Biochemist: The target is a bacterial urease-associated protein: MLQMRPNCECCNKDLPNESAEARICTFECTFCADCADTRLKGVCPNCGGGFTVRPSRPERLLAKYPPSTERVYKPEGCGAAAA

The starting binder is a nanobody: QVQLQESGGGLVQAGGSLRLSCAASGRTDDTIAHGWYRQAPGKEREFVATIHTRGVTRYADSVKGRFTISRDNAKNTVYLQMNSLKPEDTAVYYCAAKLLGYYMKGYDSEEYYDYWGQGTQVTVSS

Predicted structure:
């Protein structure tokens, strides 16, 4: 089951359940679209795989299956980028 | 464990070319990236190039347009084609590998890579 992680690991941008910007790899490392496309060039630094658009969890399921609140932020983990 | 062995270094005149090879052996199934670094006498080791499993490449500014990193998956071998060599390219060249898993820094940091070769000397004479 997807954890629905709350933020981009590269830039710490919030990626709530409804976000259309969330991108995930097969191990659910989570990034915003901009970081996935530009800093990472479509390659996950953890697994070397690609990214897909994260589906939103249906609203009726959120109470029983809430998204994760654990933030993972690795500001240096996505290679050299403009500051 | 992964073992990396570089080869192809040597002496070449400025403007010439060399192709370095990095043969990988051991538990290579989890390798997601290879990098090349170099260290000139009296200087710190610096990033040269990296290639990820999806063929995404990155280069240090000092080598862009002159060096090309590539990989032959069937041979578990990574190459660094070095063209238009300059005396400033003289260094020991090291191959590095990143396995699937934990990371803190990205591809252009030494800490990203889990295994390193022993290096091969490249000397560019004027």

Where do they meet?

Structural biologist: Mostly on target loops. Numbering each chain sequentially, without an antibody scheme, the binder's CDR2 lies along the target from helical R39 and L40 to G50. CDR1 touches target C47 and G48, while CDR3 covers target F27, P45 to C47, and much of K74 to A80. All structures and binding changes here are computed predictions, unconfirmed by measurement.

Biochemist: Call the best design so far the parent, and compare each candidate with it. What does G106S do?

Structural biologist: Computed binding goes down sharply. In the parent, this CDR3 glycine forms a backbone-to-backbone hydrogen bond with target E76. With serine, the binder cannot be placed reliably. Glycine may permit a close approach or backbone bend that a side chain hinders.

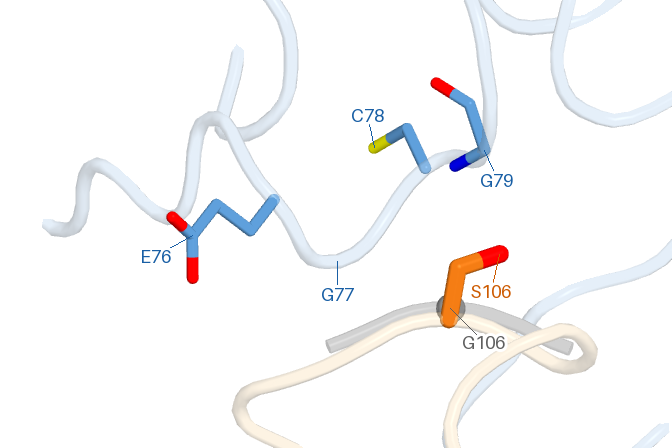
G106S near target E76 to G79, with the old side chain gray, the new one orange and target residues blue. Only one of the repeated predictions is pictured each time, with dashes for its possible hydrogen bonds; the text goes by what most predictions agree on, which may be fewer bonds.

Biochemist: What about I32V+Y103W?

Structural biologist: The predicted effect is neutral, so the parent stays. In CDR1, valine keeps isoleucine's contacts with target C47 and G48. In CDR3, tryptophan loses tyrosine's hydrogen bond to target E9, but reaches C29 and F31 and bonds to the G77 backbone. Those changes may offset each other.

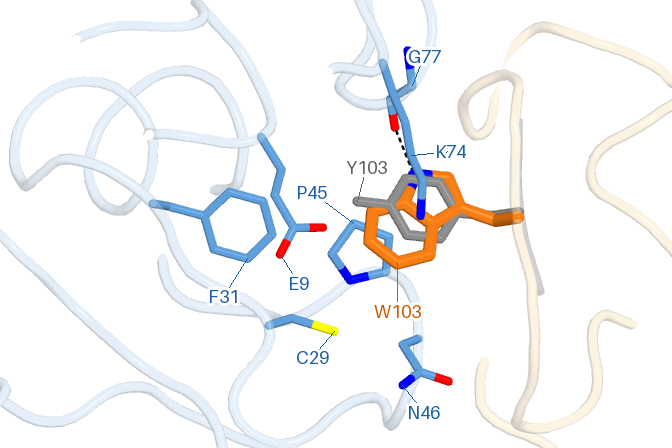
Y103W with target E9, C29, F31, P45, N46, K74 and G77.

Biochemist: And G101A+Y107R, both in CDR3?

Structural biologist: The predicted effect is strongly negative. The parent's G101 backbone hydrogen-bonds to target N46, and its Y107 rests against target G79. The candidate has no dependable bound structure, so either the added methyl or the swap of a ring for a charge could be responsible.

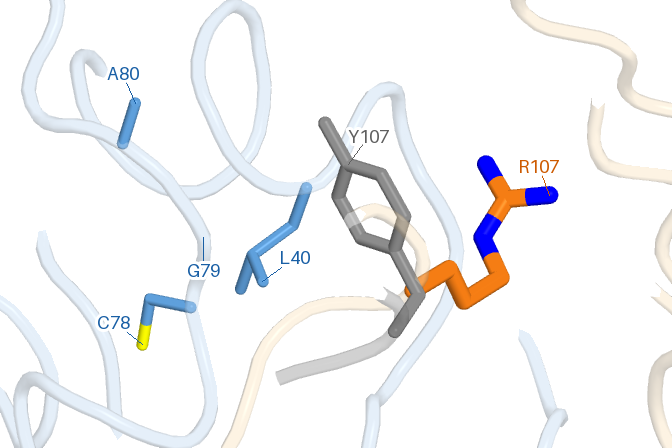
Y107R with target L40, C78, G79 and A80.

Biochemist: How does G101L+G106S fare?

Structural biologist: Computed binding goes far down, with no convincing placement. Both glycines that bond to the target backbone, at N46 and E76, are replaced. Since G106S is damaging alone, this says little about leucine at 101.

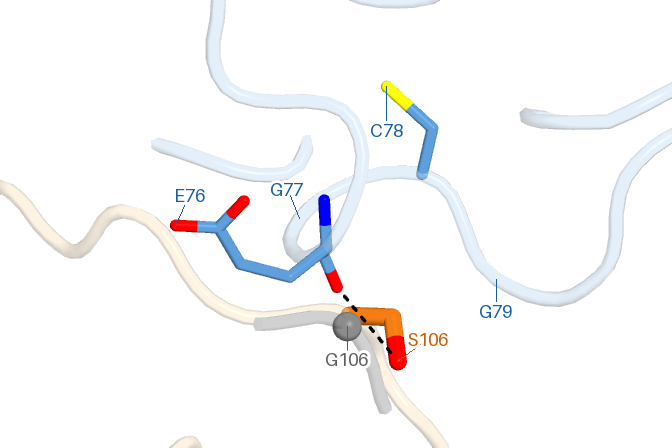
G106S with target E76, G77, C78 and G79.

Biochemist: What happens with Y103K?

Structural biologist: Computed binding is essentially unchanged, and the edit is not kept. Lysine gives up tyrosine's broad packing and hydrogen bonds, only grazing target N46 and K74, and binder G101 loses a hydrogen bond to N46. Its neighbours seem to compensate: binder Y102 settles against target C29 and N46, and binder M104 against target K74.

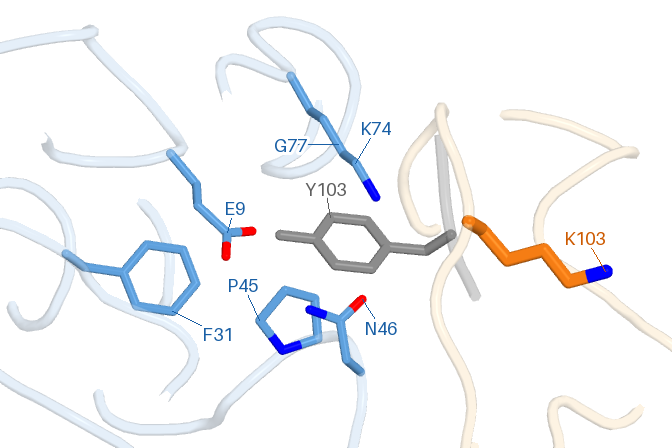
Y103K with target E9, F31, P45, N46, K74 and G77.

Biochemist: And K105S+Y112W?

Structural biologist: That pair has a large negative predicted effect. In the parent's CDR3, K105 lies against target E76, and Y112 hydrogen-bonds to the target P45 backbone. Serine lacks lysine's reach and charge, and tryptophan lacks tyrosine's hydroxyl. Either could matter, and no trustworthy complex emerges.

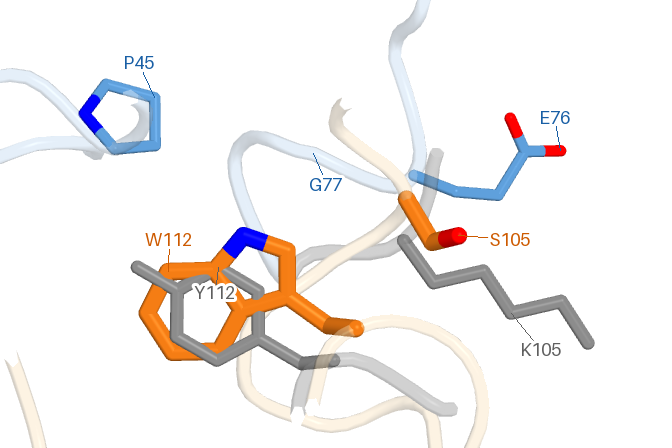
K105S+Y112W with target P45, E76 and G77.

Biochemist: What does R54G+Y107G do?

Structural biologist: Computed binding goes down steeply, leaving the binder's position uncertain. Gone are the CDR2 side chain that covers target V43, G49 and G50, and the CDR3 ring on target G79. Lost packing and floppier loops are plausible causes, though neither edit is isolated.

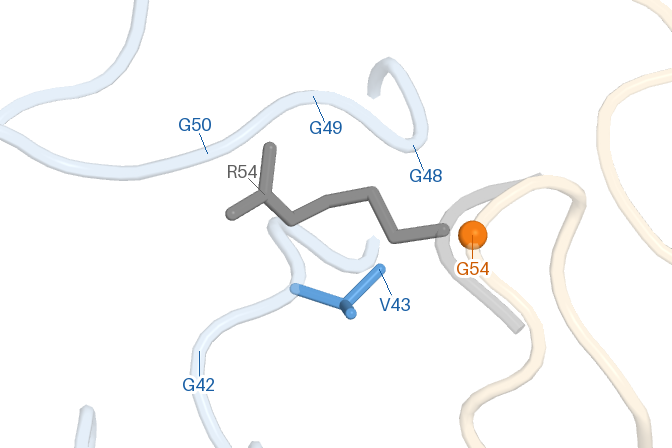
R54G with target G42, V43 and G48 to G50.

Biochemist: How about V56T+K105Y?

Structural biologist: The predicted effect is heavily negative, with no reliable bound arrangement. Binder V56, in CDR2, normally sits against target K41 and V43, where threonine would put a hydroxyl in place of a methyl. Tyrosine at 105 removes a positive charge beside target E76. Either or both might be costly.

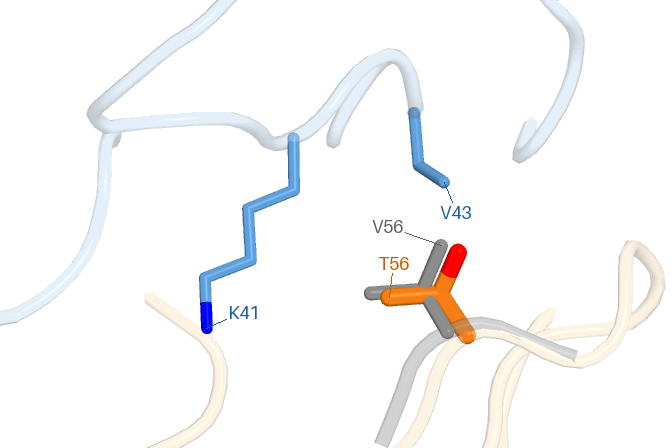
V56T with target K41 and V43.

Biochemist: And Y112L alone?

Structural biologist: Computed binding goes down a long way, and the complex is no longer well defined. Leucine's side chain cannot make tyrosine's hydrogen bond to the target P45 backbone, which suggests that hydrophobic bulk is not enough here.

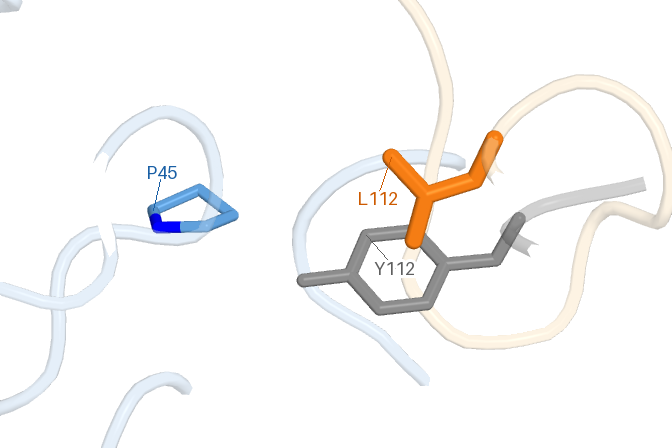
Y112L beside target P45.

Biochemist: What about V56W?

Structural biologist: Its predicted effect is severely negative. Valine fits against target K41 and V43, whereas the tryptophan candidate finds no convincing fit. The likely reason is too little room for an indole ring.

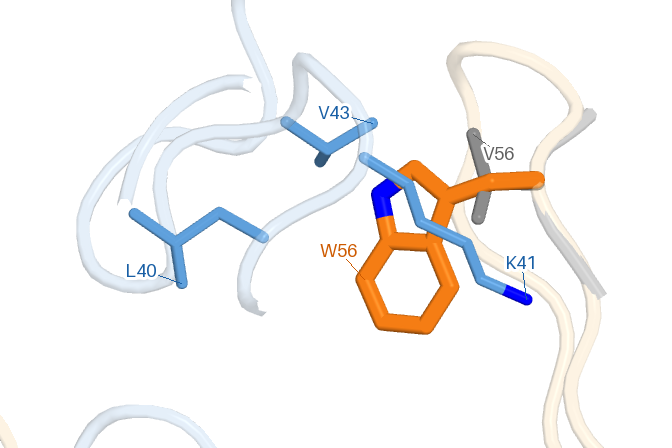
V56W laid onto the parent's pose, with target L40, K41 and V43.

Biochemist: How does Y103T compare?

Structural biologist: Computed binding goes down sharply, with no dependable placement. Tyrosine spans target P45, N46, K74 and G77, but lost packing cannot be the whole explanation, because lysine is tolerated. Perhaps short, beta-branched threonine distorts the local backbone in a way the longer residues do not.

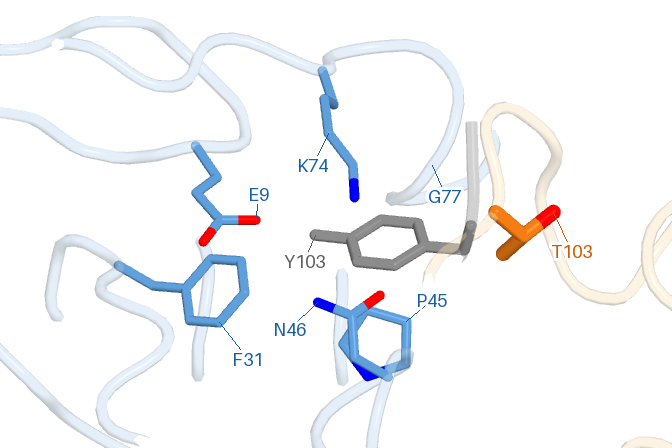
Y103T with target E9, F31, P45, N46, K74 and G77.

Biochemist: And K98D, in CDR3?

Structural biologist: The predicted effect is strongly negative, and the binding mode becomes uncertain. Binder K98 only brushes target P45, so its contacts do not explain this. Reversing the charge might disturb the shape of CDR3 itself.

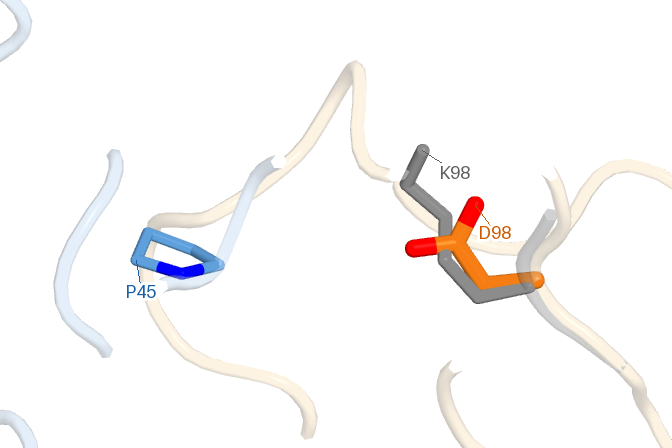
K98D laid onto the parent's pose, beside target P45.

Biochemist: What does H52Y do?

Structural biologist: Computed binding goes up, and this candidate becomes the parent. Like histidine, the CDR2 tyrosine rests on target V43, and its larger ring may cover that nonpolar side chain better. Elsewhere, binder D108 gains contact with target G79, while binder V56 loses contact with target K41.

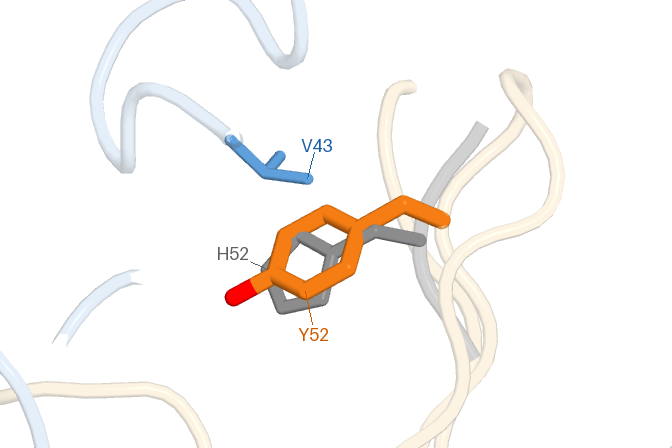
H52Y beside target V43.

Biochemist: On that parent, what about Y112R?

Structural biologist: It has a large negative predicted effect. Tyrosine both lies against target P45 and bonds to its backbone, while arginine yields no reliable complex. Arginine can donate hydrogen bonds too, so the position probably favors a donor held in place by a rigid ring.

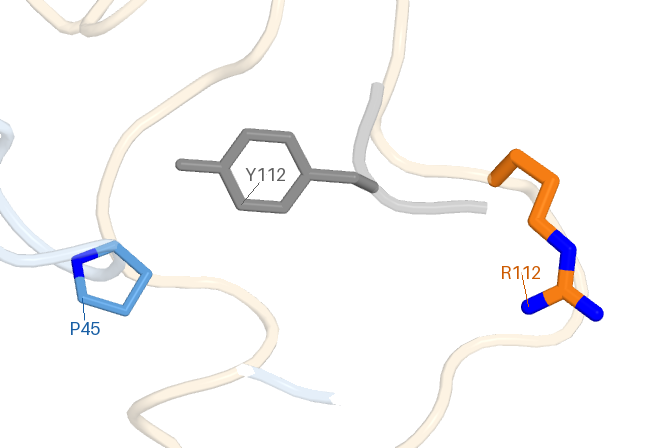
Y112R laid onto the parent's pose, beside target P45.

Biochemist: And I32L?

Structural biologist: Computed binding goes far down. Isoleucine nestles against target C47 and G48, but with leucine the binder has no clear placement. Valine is tolerated, at least alongside Y103W, so beta-branching may matter more here than size.

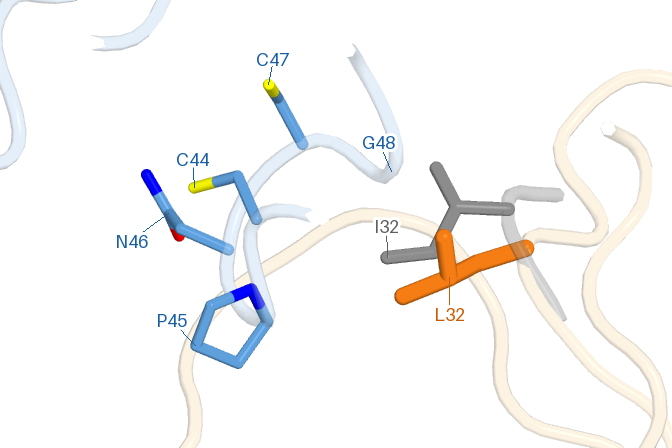
I32L with target C44 to G48.

Biochemist: How does R58Y+L100F fare?

Structural biologist: The predicted effect is positive, and both edits join H52Y in the parent. In CDR2, tyrosine removes a positive charge near target K41, still lies against it, and hydrogen-bonds to the backbone of target L40 as well as R39. Binder V56 regains contact with K41, and the binder T57 backbone bonds to it. In CDR3, phenylalanine keeps leucine's contacts with target F27 and C47 and adds N46. Relieved repulsion and broader aromatic packing are both plausible, but the credit cannot be divided.

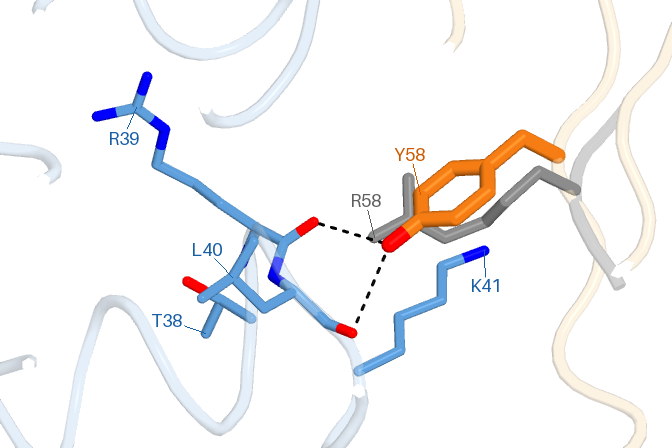
R58Y with target T38, R39, L40 and K41.

Biochemist: What does Y103K do in this background?

Structural biologist: Here computed binding goes up, so the edit is carried forward. Position 103 keeps its backbone hydrogen bond to target K74 but loses tyrosine's packing and its bond to target E9. Again, binder Y102 meets target C29 and N46, and binder M104 meets K74. The intervening edits may make this arrangement more favorable, although the contacts do not establish why a previously neutral edit now helps.

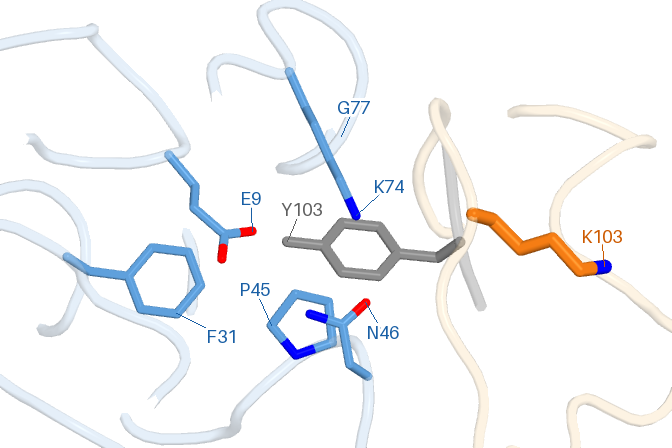
Y103K with target E9, F31, P45, N46, K74 and G77.

Biochemist: And Y58W?

Structural biologist: Computed binding holds about level, and the parent keeps tyrosine. Tryptophan exchanges the hydrogen bonds to the target R39 and L40 backbone for packing along R39, L40 and K41. Either uncharged aromatic seems to suit this patch.

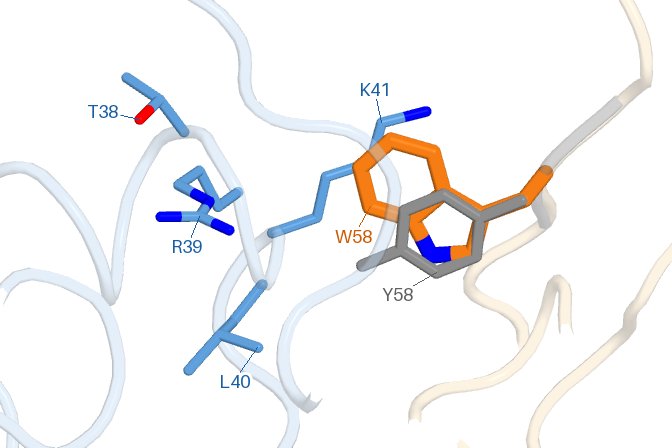
Y58W with target T38, R39, L40 and K41.

Biochemist: What about V56T+F100L?

Structural biologist: The predicted effect is strongly negative. Threonine still touches target K41 and V43, while leucine keeps target F27 and C47 but loses N46. Binder R54 also leaves target V43, and binder M104 gains a backbone hydrogen bond with target G77. These modest shifts hardly explain so large a drop. Both candidates containing V56T fare badly, hinting at a cost for burying its hydroxyl, but neither isolates it.

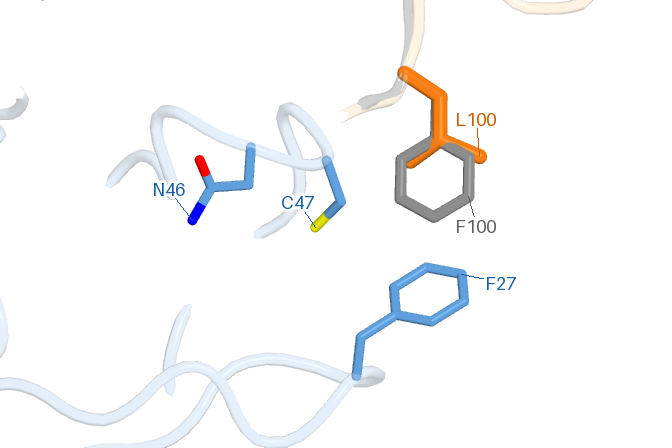
F100L with target F27, N46 and C47.

Biochemist: Which design ranks highest overall?

Structural biologist: The one carrying H52Y+R58Y+L100F+Y103K, whose computed binding is far above that of the start: QVQLQESGGGLVQAGGSLRLSCAASGRTDDTIAHGWYRQAPGKEREFVATIYTRGVTYYADSVKGRFTISRDNAKNTVYLQMNSLKPEDTAVYYCAAKLFGYKMKGYDSEEYYDYWGQGTQVTVSS

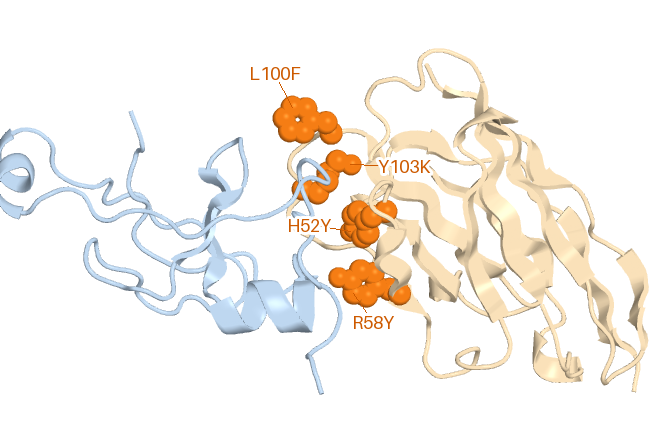
The whole final complex, with the target pale blue, the binder pale orange and side chains that differ from the start as orange spheres.

Biochemist: So what does this target want from a binder?

Structural biologist: The predictions favor close packing against its loops, supported by hydrogen bonds to its backbone. In CDR2, that means tyrosine at 52 over target V43, compact valine at 56, and tyrosine or tryptophan at 58 beside target K41. In CDR1, they favor a beta-branched residue at 32 against target C47 and G48.

In CDR3, they favor phenylalanine at 100 near target F27, though its benefit appears only together with R58Y. Lysine at 103 is preferred once the other retained edits are present, with binder Y102 and M104 taking over the packing. Binder G106 and Y112, which bond to the target backbone at E76 and P45, are best kept, as is binder K98. Keeping binder R54, G101, K105 and Y107 is prudent too, though that evidence comes only from paired edits.

The predictions disfavor leucine at 32, tryptophan at 56, aspartate at 98, threonine at 103, serine at 106, and leucine or arginine at 112. Against this site, even a conservative edit can carry a large computed cost.